Tuning a nanobody against ADP-ribosylation factor-related protein 1

The target, ADP-ribosylation factor-related protein 1: MYTLLSGLYKYVFQKDEYCILILGLDNAGKTTFLEQTKTKFSKNYKGMNLSKITTTVGLNIGTIDVGKARLMFWDLGGQEELQSLWDKYYAESHGVIYVIDSTDEERLAESKEAFEKMISSEVLEGVPLLVLANKQDVANCMSVPDIKTAFSDCAPKIGKRDCLVQPCTALTGQGVNEGIEWMVKCVIRNIHRPPRLKDIT

The starting nanobody: QVQLVESGGGLVQAGGSLRLSCAASGSTFSLYSIGWYRQAPGKQRDFLAVIYVRGKTEYADSVKGRFTISRDNAKNTAYLQMNSLKVEDTAVYYCAAWGPDGGFGGYWGQGTQVTVSS

Folding the sequences together gives this model.
């Protein structure tokens, strides 16, 4: 009887699961963005310790629920040596978040090179892409139009995939909801990357 | 969304000068970065110059010192001043804009022909 009721509950309330990669150079604000996302969308109330999500081999993983979707975030290392590991996760991903430090003009070319290498992967073709222009609270930072202009020759490689550039301040949470809600819509509608198969057993 | 119209192209002798204009409408021009590009027959589109929202400019090495990009936000217009023109500068010239809306592809004008005769 209890097992039957548990099975019915899972069938009615089960969520579709999507894997979202968080990429970008070191210090772009990837971990801060993930923490803000968990704070804003976690079932646990603000002030509860959500840091128990385990980092395996330098990989930070976080999970949130948004409507009928469950997003599993994979926060990958951004240092040059760690960038060579990014492609090992592409085949399992349903969406990509690429984080740019809007204040760091000196590393913008380095960020663009990493971005181009990532979007040139055929494995990621058609995968929704959210670009976060982070640290927009800082005076004289690069604007969204300026970042788009600097990356504009990447447009052919981006192709027809869903792509949004979202201004944000991950430290305060501004722009985070908008980015996550957009990603949820995109992964749900992407027929080429259905959610993980549900297992009711 | 923004609409762009280039003007000021035409026939000019080598060593001469032209000033191209890119008139914008449909959106707040000051929120857009503006770039100039060109495409000769049978070639890929080449970057020439960009003026960012912050006012910073960048130029392709092939035109540094000869071409100057500028903008007048009050007139919703960007300019490309082209000096010391060469036959190799013959192409269709395009302006492009990137704003808070749209994607990385930007908004493009229809182009204006520049022909440099020897």
């Amino acid at each position: 009887m209890y097992t039957l009721l548990s099975g019915l509950y899972k069938y009615v309330f089960q969520k579709d699961e999507y894997c979202i990669l968080i990429l970008g150079l070191d210090n772009a604000g990837k971990t801060t963005f993930l923490e803000q996302t968990k704070t804003k969308f976690s079932k646990n109330y603000k002030g509860m310790n959500l840091s128990k999500i385990t980092t395996t081999v330098g990989l930070n993983i976080g999970t949130i629920d948004v409507g009928k979707a469950r997003l599993m975030f994979w926060d990958l290392g951004g240092q040059e040596e760690l960038q060579s590991l990014w492609d090992k996760y592409y085949a399992e991903s349903h969406g990509v978040i690429y984080v740019i430090d809007s204040t760091d003009e000196e590393r913008l070319a380095e960020s663009k090179e990493a971005f181009e290498k990532m979007i040139s992967s055929e494995v990621l073709e058609g995968v929704p892409l959210l670009v976060l222009a982070n640290k927009q609270d800082v005076a004289n930072c690069m604007s969204v139009p300026d970042i788009k202009t600097a990356f504009s020759d990447c447009a052919p490689k981006i192709g027809k995939r869903d792509c949004l550039v979202q201004p944000c301040t991950a430290l305060t949470g501004q722009g985070v909801n908008e980015g996550i809600e957009w990603m949820v819509k995109c992964v749900i509608r992407n027929i080429h990357r259905p959610p993980r198969l549900k297992d009711i057993t | 969304q923004v609409q762009l119209v280039e003007s000021g192209g035409g026939l000019v002798q080598a060593g001469g000068s032209l000033r191209l204009s890119c008139a914008a409408s449909g959106s707040t021009f000051s929120l857009y970065s503006i770039g100039w590009y060109r495409q000769a027959p049978g070639k890929q589109r080449d970057f020439l110059a960009v003026i960012y929202v912050r006012g910073k400019t960048e130029y392709a090495d092939s035109v540094k010192g000869r071409f100057t990009i500028s903008r007048d936000n009050a007139k919703n217009t960007a300019y490309l001043q082209m000096n010391s023109l060469k036959v190799e500068d013959t192409a269709v010239y395009y302006c492009a804009a990137w704003g808070p809306d749209g994607g990385f592809g930007g908004y493009w004008g229809q182009g204006t022909q520049v022909t440099v005769s020897s």

Residues are numbered straight along each chain, without an antibody numbering scheme. All structures and binding effects here came from computer prediction, and none was measured at the bench.

The site centered on a helical stretch of the target carrying Pro145, Asp146, Lys148, Thr149 and Ser152. From the nanobody's CDR1, Ser33 hydrogen-bonded to Asp146 and Thr149. CDR2 rested against the same stretch, and its Arg54 and Lys56 formed salt bridges with the target's Glu105. CDR3 offered backbone hydrogen bonds to Lys148, while its Phe104 lay in a largely hydrophobic pocket lined by the target's Val131, Lys148, Phe151, Ala155, Ile158, Cys163 and Val165. Every swap below was in the nanobody, and each variant was built on the best design so far, called the working design.

The first variant changed CDR3 with Gly99 to Thr, Pro100 to Val, Asp101 to Glu and Gly105 to Glu. The predicted effect on affinity was an improvement over the start. Positions 99 and 101 kept their backbone hydrogen bonds to the target's Lys148. Val100 lay against Pro145 as the proline had, and added a backbone bond of its own to Lys148. Position 105 only grazed Ala155, before and after. Losing the proline ring and two flexible glycines may have helped the loop settle around the lysine, though no swap was tested alone. This became the working design.

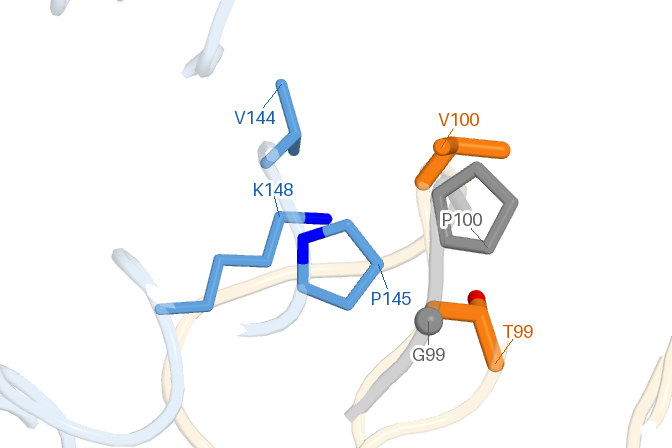
Pro100 to Val and Gly99 to Thr beside the target's Val144, Pro145 and Lys148, with old side chains in gray, new ones in orange and target residues in blue. Dashes in these pictures mark polar contacts in a single prediction; the text goes by what most predictions agree on, which may be fewer bonds.

When Leu31 to Met, Tyr52 to Leu, Thr99 to Asn and Phe104 to Trp were introduced, predicted binding was greatly weakened. The nanobody could not be placed reliably, so only the old contacts offered clues. Leu31 had hardly reached the target, but Tyr52 had covered Asp146 and Thr149, and Phe104 had occupied the pocket. Tryptophan may have been too bulky there, and leucine could not supply tyrosine's flat face. The swaps were dropped.

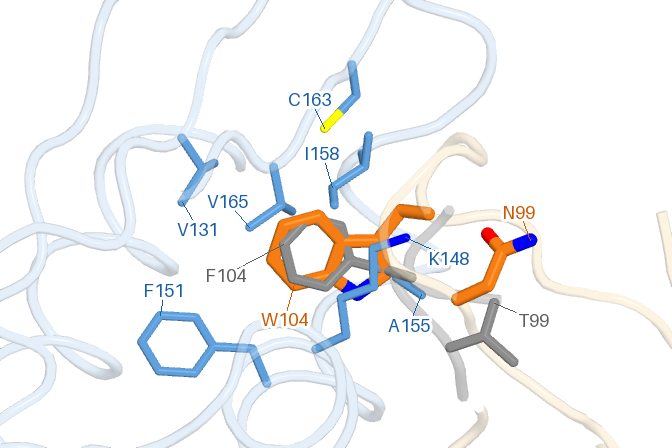
Phe104 to Trp and Thr99 to Asn, with target residues including Lys148, Phe151, Ile158 and Val165.

A variant with Tyr32 to Leu, Ser33 to Ala, Thr99 to Gly and Phe104 to Leu was expected to bind far less avidly than the working design. The nanobody shifted on the target. Ala33 still touched Pro145 but had no hydroxyl to bond with Thr149. Leu104 reached Lys148, Phe151 and Ile158 and missed the rest of the pocket. Gly99 kept the backbone bond to Lys148, and neither residue at position 32 made lasting contact. The lost contacts or a looser CDR3 could have contributed, and the variant was set aside.

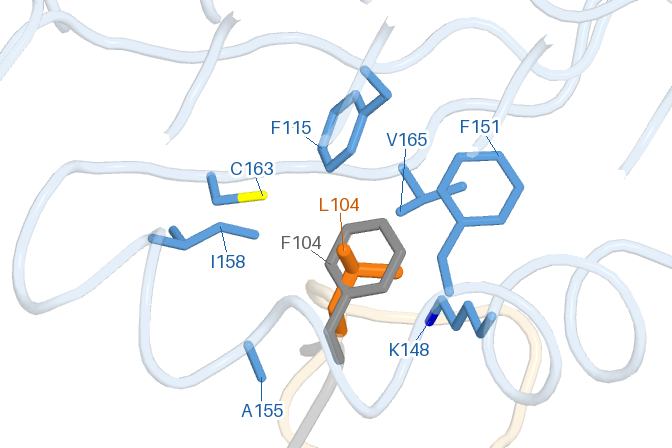
Phe104 to Leu among target residues including Phe115, Lys148, Phe151 and Ile158.

Under Tyr52 to Ser, Trp98 to Phe, Thr99 to Val and Gly102 to Ser, the modelled interface became much weaker, and no dependable binding position emerged. Trp98 had stretched across the target's Pro145, Lys148, Thr149 and Ser152, so shrinking it along with Tyr52 probably stripped much of the cover from the helix. Gly102, whose backbone had bonded to Lys148, may also have needed glycine's freedom to bend. The working design stayed as it was.

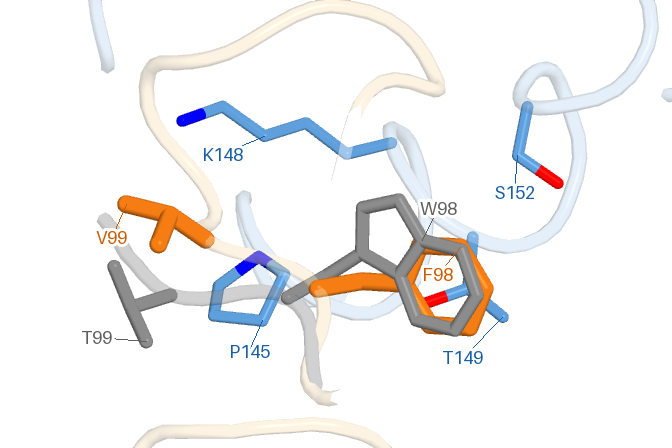
Trp98 to Phe and Thr99 to Val, overlaid on the working design's pose beside the target's Pro145, Lys148, Thr149 and Ser152.

Next came Ser33 to Pro, Val53 to Leu and Gly102 to Arg, and the result was a far looser predicted binder with no trustworthy placement. Proline removed the hydroxyl that had bonded to the target's Thr149 and constrained the backbone. Val53 had sat against Pro145 and Asp146, where leucine may have been too long. Arginine would have brought bulk and positive charge close to Lys148. Any of these could have been responsible, and none was kept.

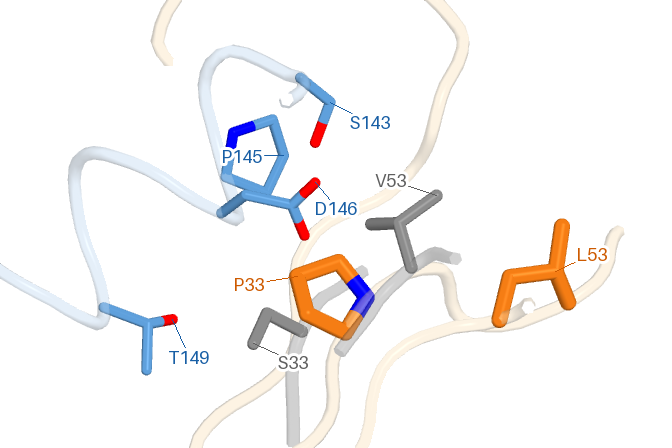
Ser33 to Pro and Val53 to Leu near the target's Pro145, Asp146 and Thr149.

For Ile34 to Met, Thr99 to Pro and Phe104 to Leu, the affinity forecast was a steep decline. The complex was too uncertain to read. Ile34 had made no regular contact with the target, so any effect there was probably indirect. Proline at 99 could have bent CDR3 away from Lys148, just as the pocket residue became smaller. This variant was discarded.

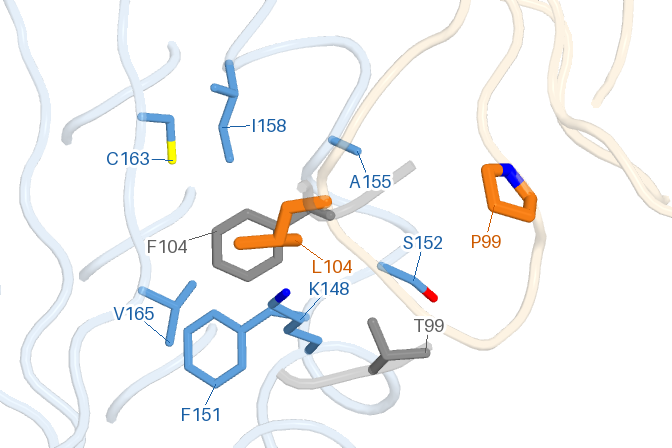
Phe104 to Leu and Thr99 to Pro, with target residues including Lys148, Phe151, Ser152 and Ile158.

With Ser33 to Gly, Val50 to Thr and Phe104 to Leu in place, computed binding fell sharply, and the nanobody found no convincing position. Ser33 and Val50 had both touched the target's Thr149. Removing one side chain and making the other more polar may have loosened that patch, although the change in the pocket could not be separated from them. The working design was retained.

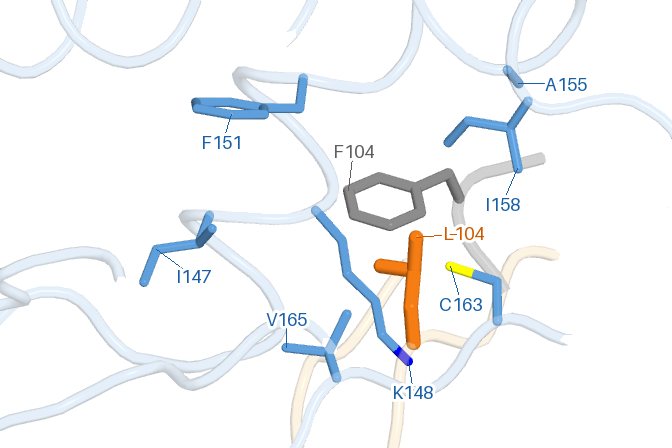
Phe104 to Leu, superimposed on the working design's pose near the target's Lys148, Phe151, Ile158 and Val165.

The mutant carrying Ser33 to Arg, Lys56 to Arg and Gly103 to Tyr was predicted to hold the target much less tightly. Its placement was unreliable. Ser33 had been tucked against the target's Pro145 and Thr149, where a long arginine likely had little room. Arg56 kept the charge suited to the target's Glu105, but tyrosine added a large ring where Gly103 had just brushed Lys148. These swaps were left behind.

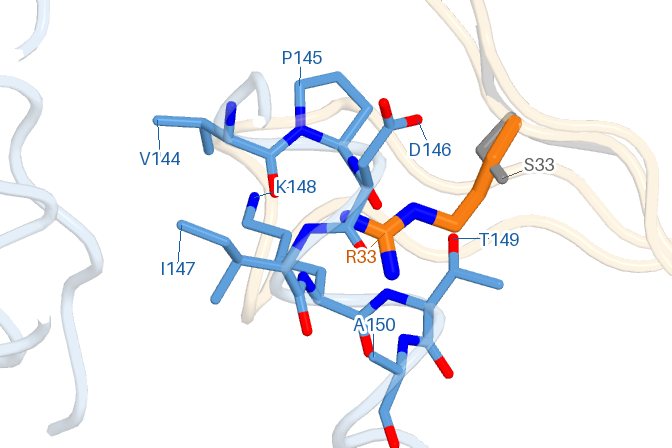
Ser33 to Arg, overlaid on the working design's pose beside the target's helical stretch from Val144 to Ala150.

Under Leu31 to Phe, Ser33 to Asn, Tyr52 to Asn and Gly103 to Phe, the interface was expected to be far weaker, and no clear complex formed in the prediction. Asn52 gave up the ring that had lain on the target's Asp146 and Thr149, while positions 33 and 103 again grew larger. Crowding was a plausible cause, since a glycine with little contact can still be what lets a loop turn. Nothing was carried forward.

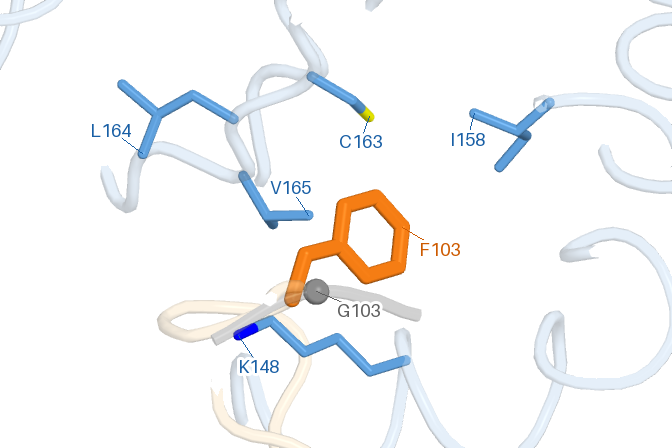
Gly103 to Phe, laid onto the working design's pose near the target's Lys148, Cys163, Leu164 and Val165.

Combining Leu31 to Asp, Ser33 to Ala, Thr99 to Pro and Phe104 to Leu gave a much looser binder in the prediction, without a credible position on the target. Asp31 put a charge where leucine had skimmed the target's Pro145, and Ala33 lacked the hydroxyl for Thr149. The pairing of Pro99 and Leu104 had already fared badly, and distortion of the loop by proline remained a reasonable suspicion. The working design was unchanged.

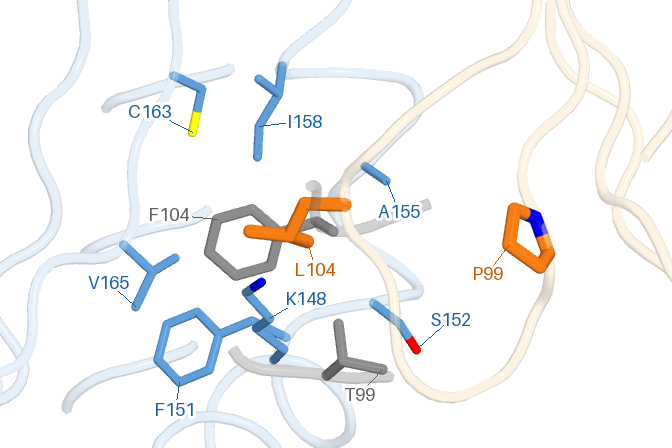
Phe104 to Leu and Thr99 to Pro beside target residues including Lys148, Phe151, Ala155 and Val165.

The affinity prediction for Lys56 to Arg, Thr99 to Trp and Gly102 to Trp was a large drop. The binding position was again unresolved. Thr99 and Gly102 had both held the target's Lys148 through their backbones, and bulky indole rings may have kept the loop from approaching so closely. That seemed a likelier cause than the mild change at position 56, which had paired with the target's Glu105. The variant was rejected.

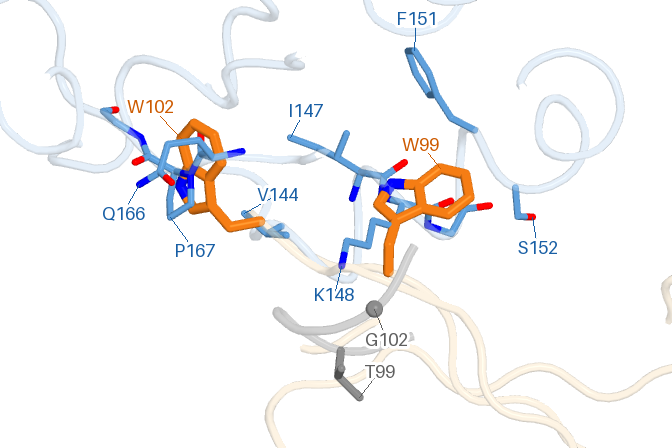
Gly102 to Trp and Thr99 to Trp, overlaid on the working design's pose near target residues including Val144, Lys148 and Gln166.

When Ser33 to His, Tyr52 to Phe and Arg54 to Trp went in, modelled binding was severely weakened. The nanobody adopted a different pose. His33 only skirted the target's Ser152 and Asp153, while Phe52 and Trp54 rested on Asp153. The hydrogen bond from position 33 to Thr149 was gone, as were the salt bridges from position 54 to the target's Glu105 and Asp146. Aromatic rings against an aspartate were probably a poor substitute, and the swaps were not adopted.

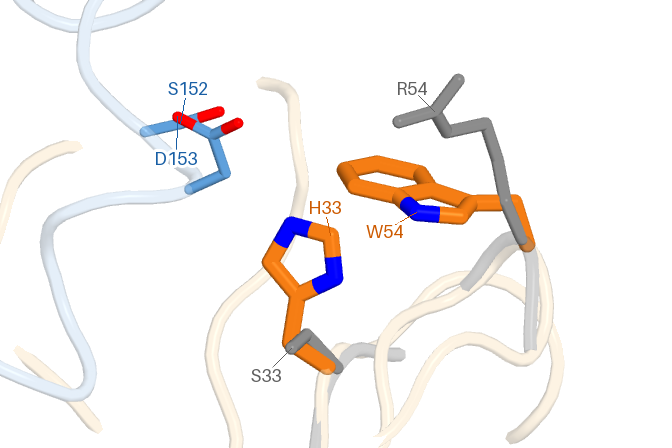
Arg54 to Trp and Ser33 to His near the target's Ser152 and Asp153, with the two designs superimposed.

The variant with Ser33 to Ala, Glu58 to Lys and Phe104 to Leu was expected to bind more avidly than the working design. In CDR2, Glu58 had made no lasting contact, whereas Lys58 formed a salt bridge with the target's Glu105. Ala33 kept Pro145 and let go of Thr149. Leu104 held Lys148, Phe151, Ile158 and Val165 and newly reached Phe115, while giving up Val131, Ala155 and Cys163.

The interface also rearranged elsewhere. The nanobody's framework Tyr37 gained a hydrogen bond to Ser152, Gly102 bonded backbone to backbone with Val165, and the backbone of Gly103 bonded to Lys148. Meanwhile Tyr52 lost Thr149 and Arg54 lost its salt bridges. Ala33 and Leu104 had appeared together in much weaker variants, which made the charge reversal at 58 an appealing explanation. Those variants had also altered Thr99 and another CDR1 residue, however, so Lys58 could not take sole credit. This became the working design.

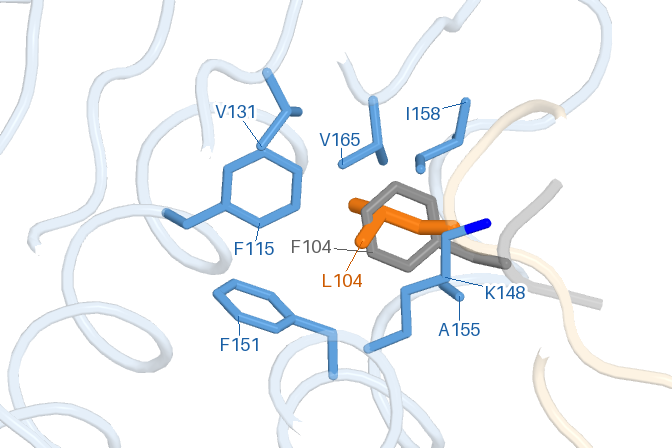
Phe104 to Leu in the target pocket that includes Phe115, Lys148, Phe151, Ile158 and Val165.

Under Tyr52 to Phe, Lys56 to Arg and the nanobody's Glu105 to Lys, the predicted interface became much weaker and could not be placed with confidence. Tyr52 had leaned on the target's Asp146, Lys56 had paired with the target's Glu105, and the nanobody's Glu105 had rested on Ala155. The old contacts did not explain so large a loss from two conservative swaps and a peripheral charge reversal. The swaps were dropped.

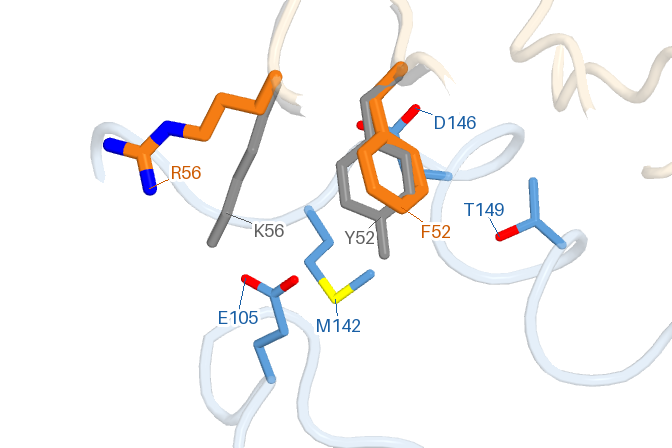
Tyr52 to Phe and Lys56 to Arg, overlaid on the working design's pose near the target's Glu105, Asp146 and Thr149.

Tyr32 to Arg, Trp98 to Ser, Gly102 to Lys and Glu105 to Asp together made a far looser predicted binder, with no reliable pose. Serine could not replace the broad cover Trp98 had given the target's helix, and Lys102 may have disturbed the close backbone pairing with Val165. Positions 32 and 105 had contributed less, brushing Pro145 and resting on Ala155 respectively. The working design stood.

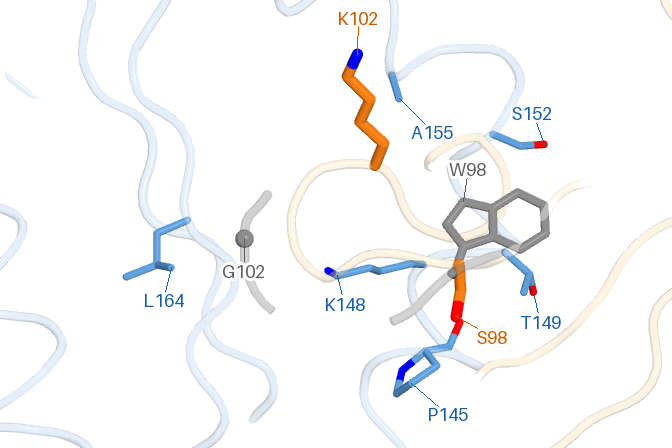
Trp98 to Ser and Gly102 to Lys, laid onto the working design's pose near the target's Pro145, Lys148, Thr149 and Ser152.

The best design overall carried Ser33 to Ala, Glu58 to Lys, Gly99 to Thr, Pro100 to Val, Asp101 to Glu, Phe104 to Leu and Gly105 to Glu. It was predicted to bind far better than the start, with a confidently modelled interface.

Its sequence: QVQLVESGGGLVQAGGSLRLSCAASGSTFSLYAIGWYRQAPGKQRDFLAVIYVRGKTKYADSVKGRFTISRDNAKNTAYLQMNSLKVEDTAVYYCAAWTVEGGLEGYWGQGTQVTVSS

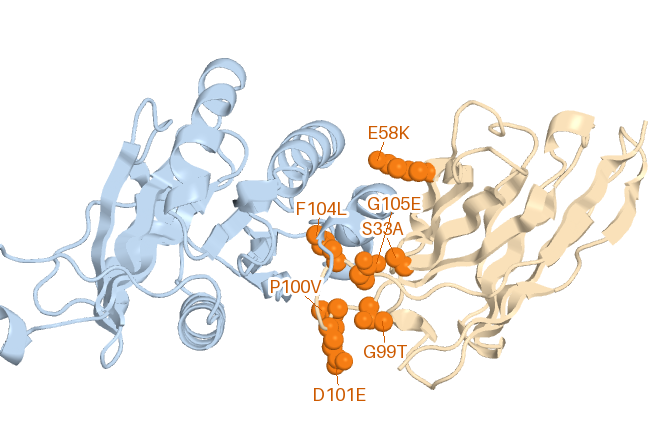
The final complex, with the target in pale blue, the nanobody in pale orange and side chains that differ from the start as orange spheres.

For this target, the predictions favored a CDR3 that wrapped Lys148 in backbone hydrogen bonds, with Thr99, Val100 and Glu101 followed by glycines at 102 and 103. They favored a medium-sized hydrophobic side chain at 104, leucine in the best design, for the pocket around the target's Phe151, Ile158 and Val165. Along the target's helix, the preferred set was a broad Trp98, Tyr52, compact valines at 50 and 53, a small residue at 33 and Tyr37 to bond with Ser152. Lysines at 56 and 58 suited the target's acidic Glu105. The changes to avoid were bulk at 33, 102 or 103, proline at 33 or 99, tryptophan at 99 or 104, and smaller residues at 52 or 98. Because every swap came with others, these preferences are inferences from combinations.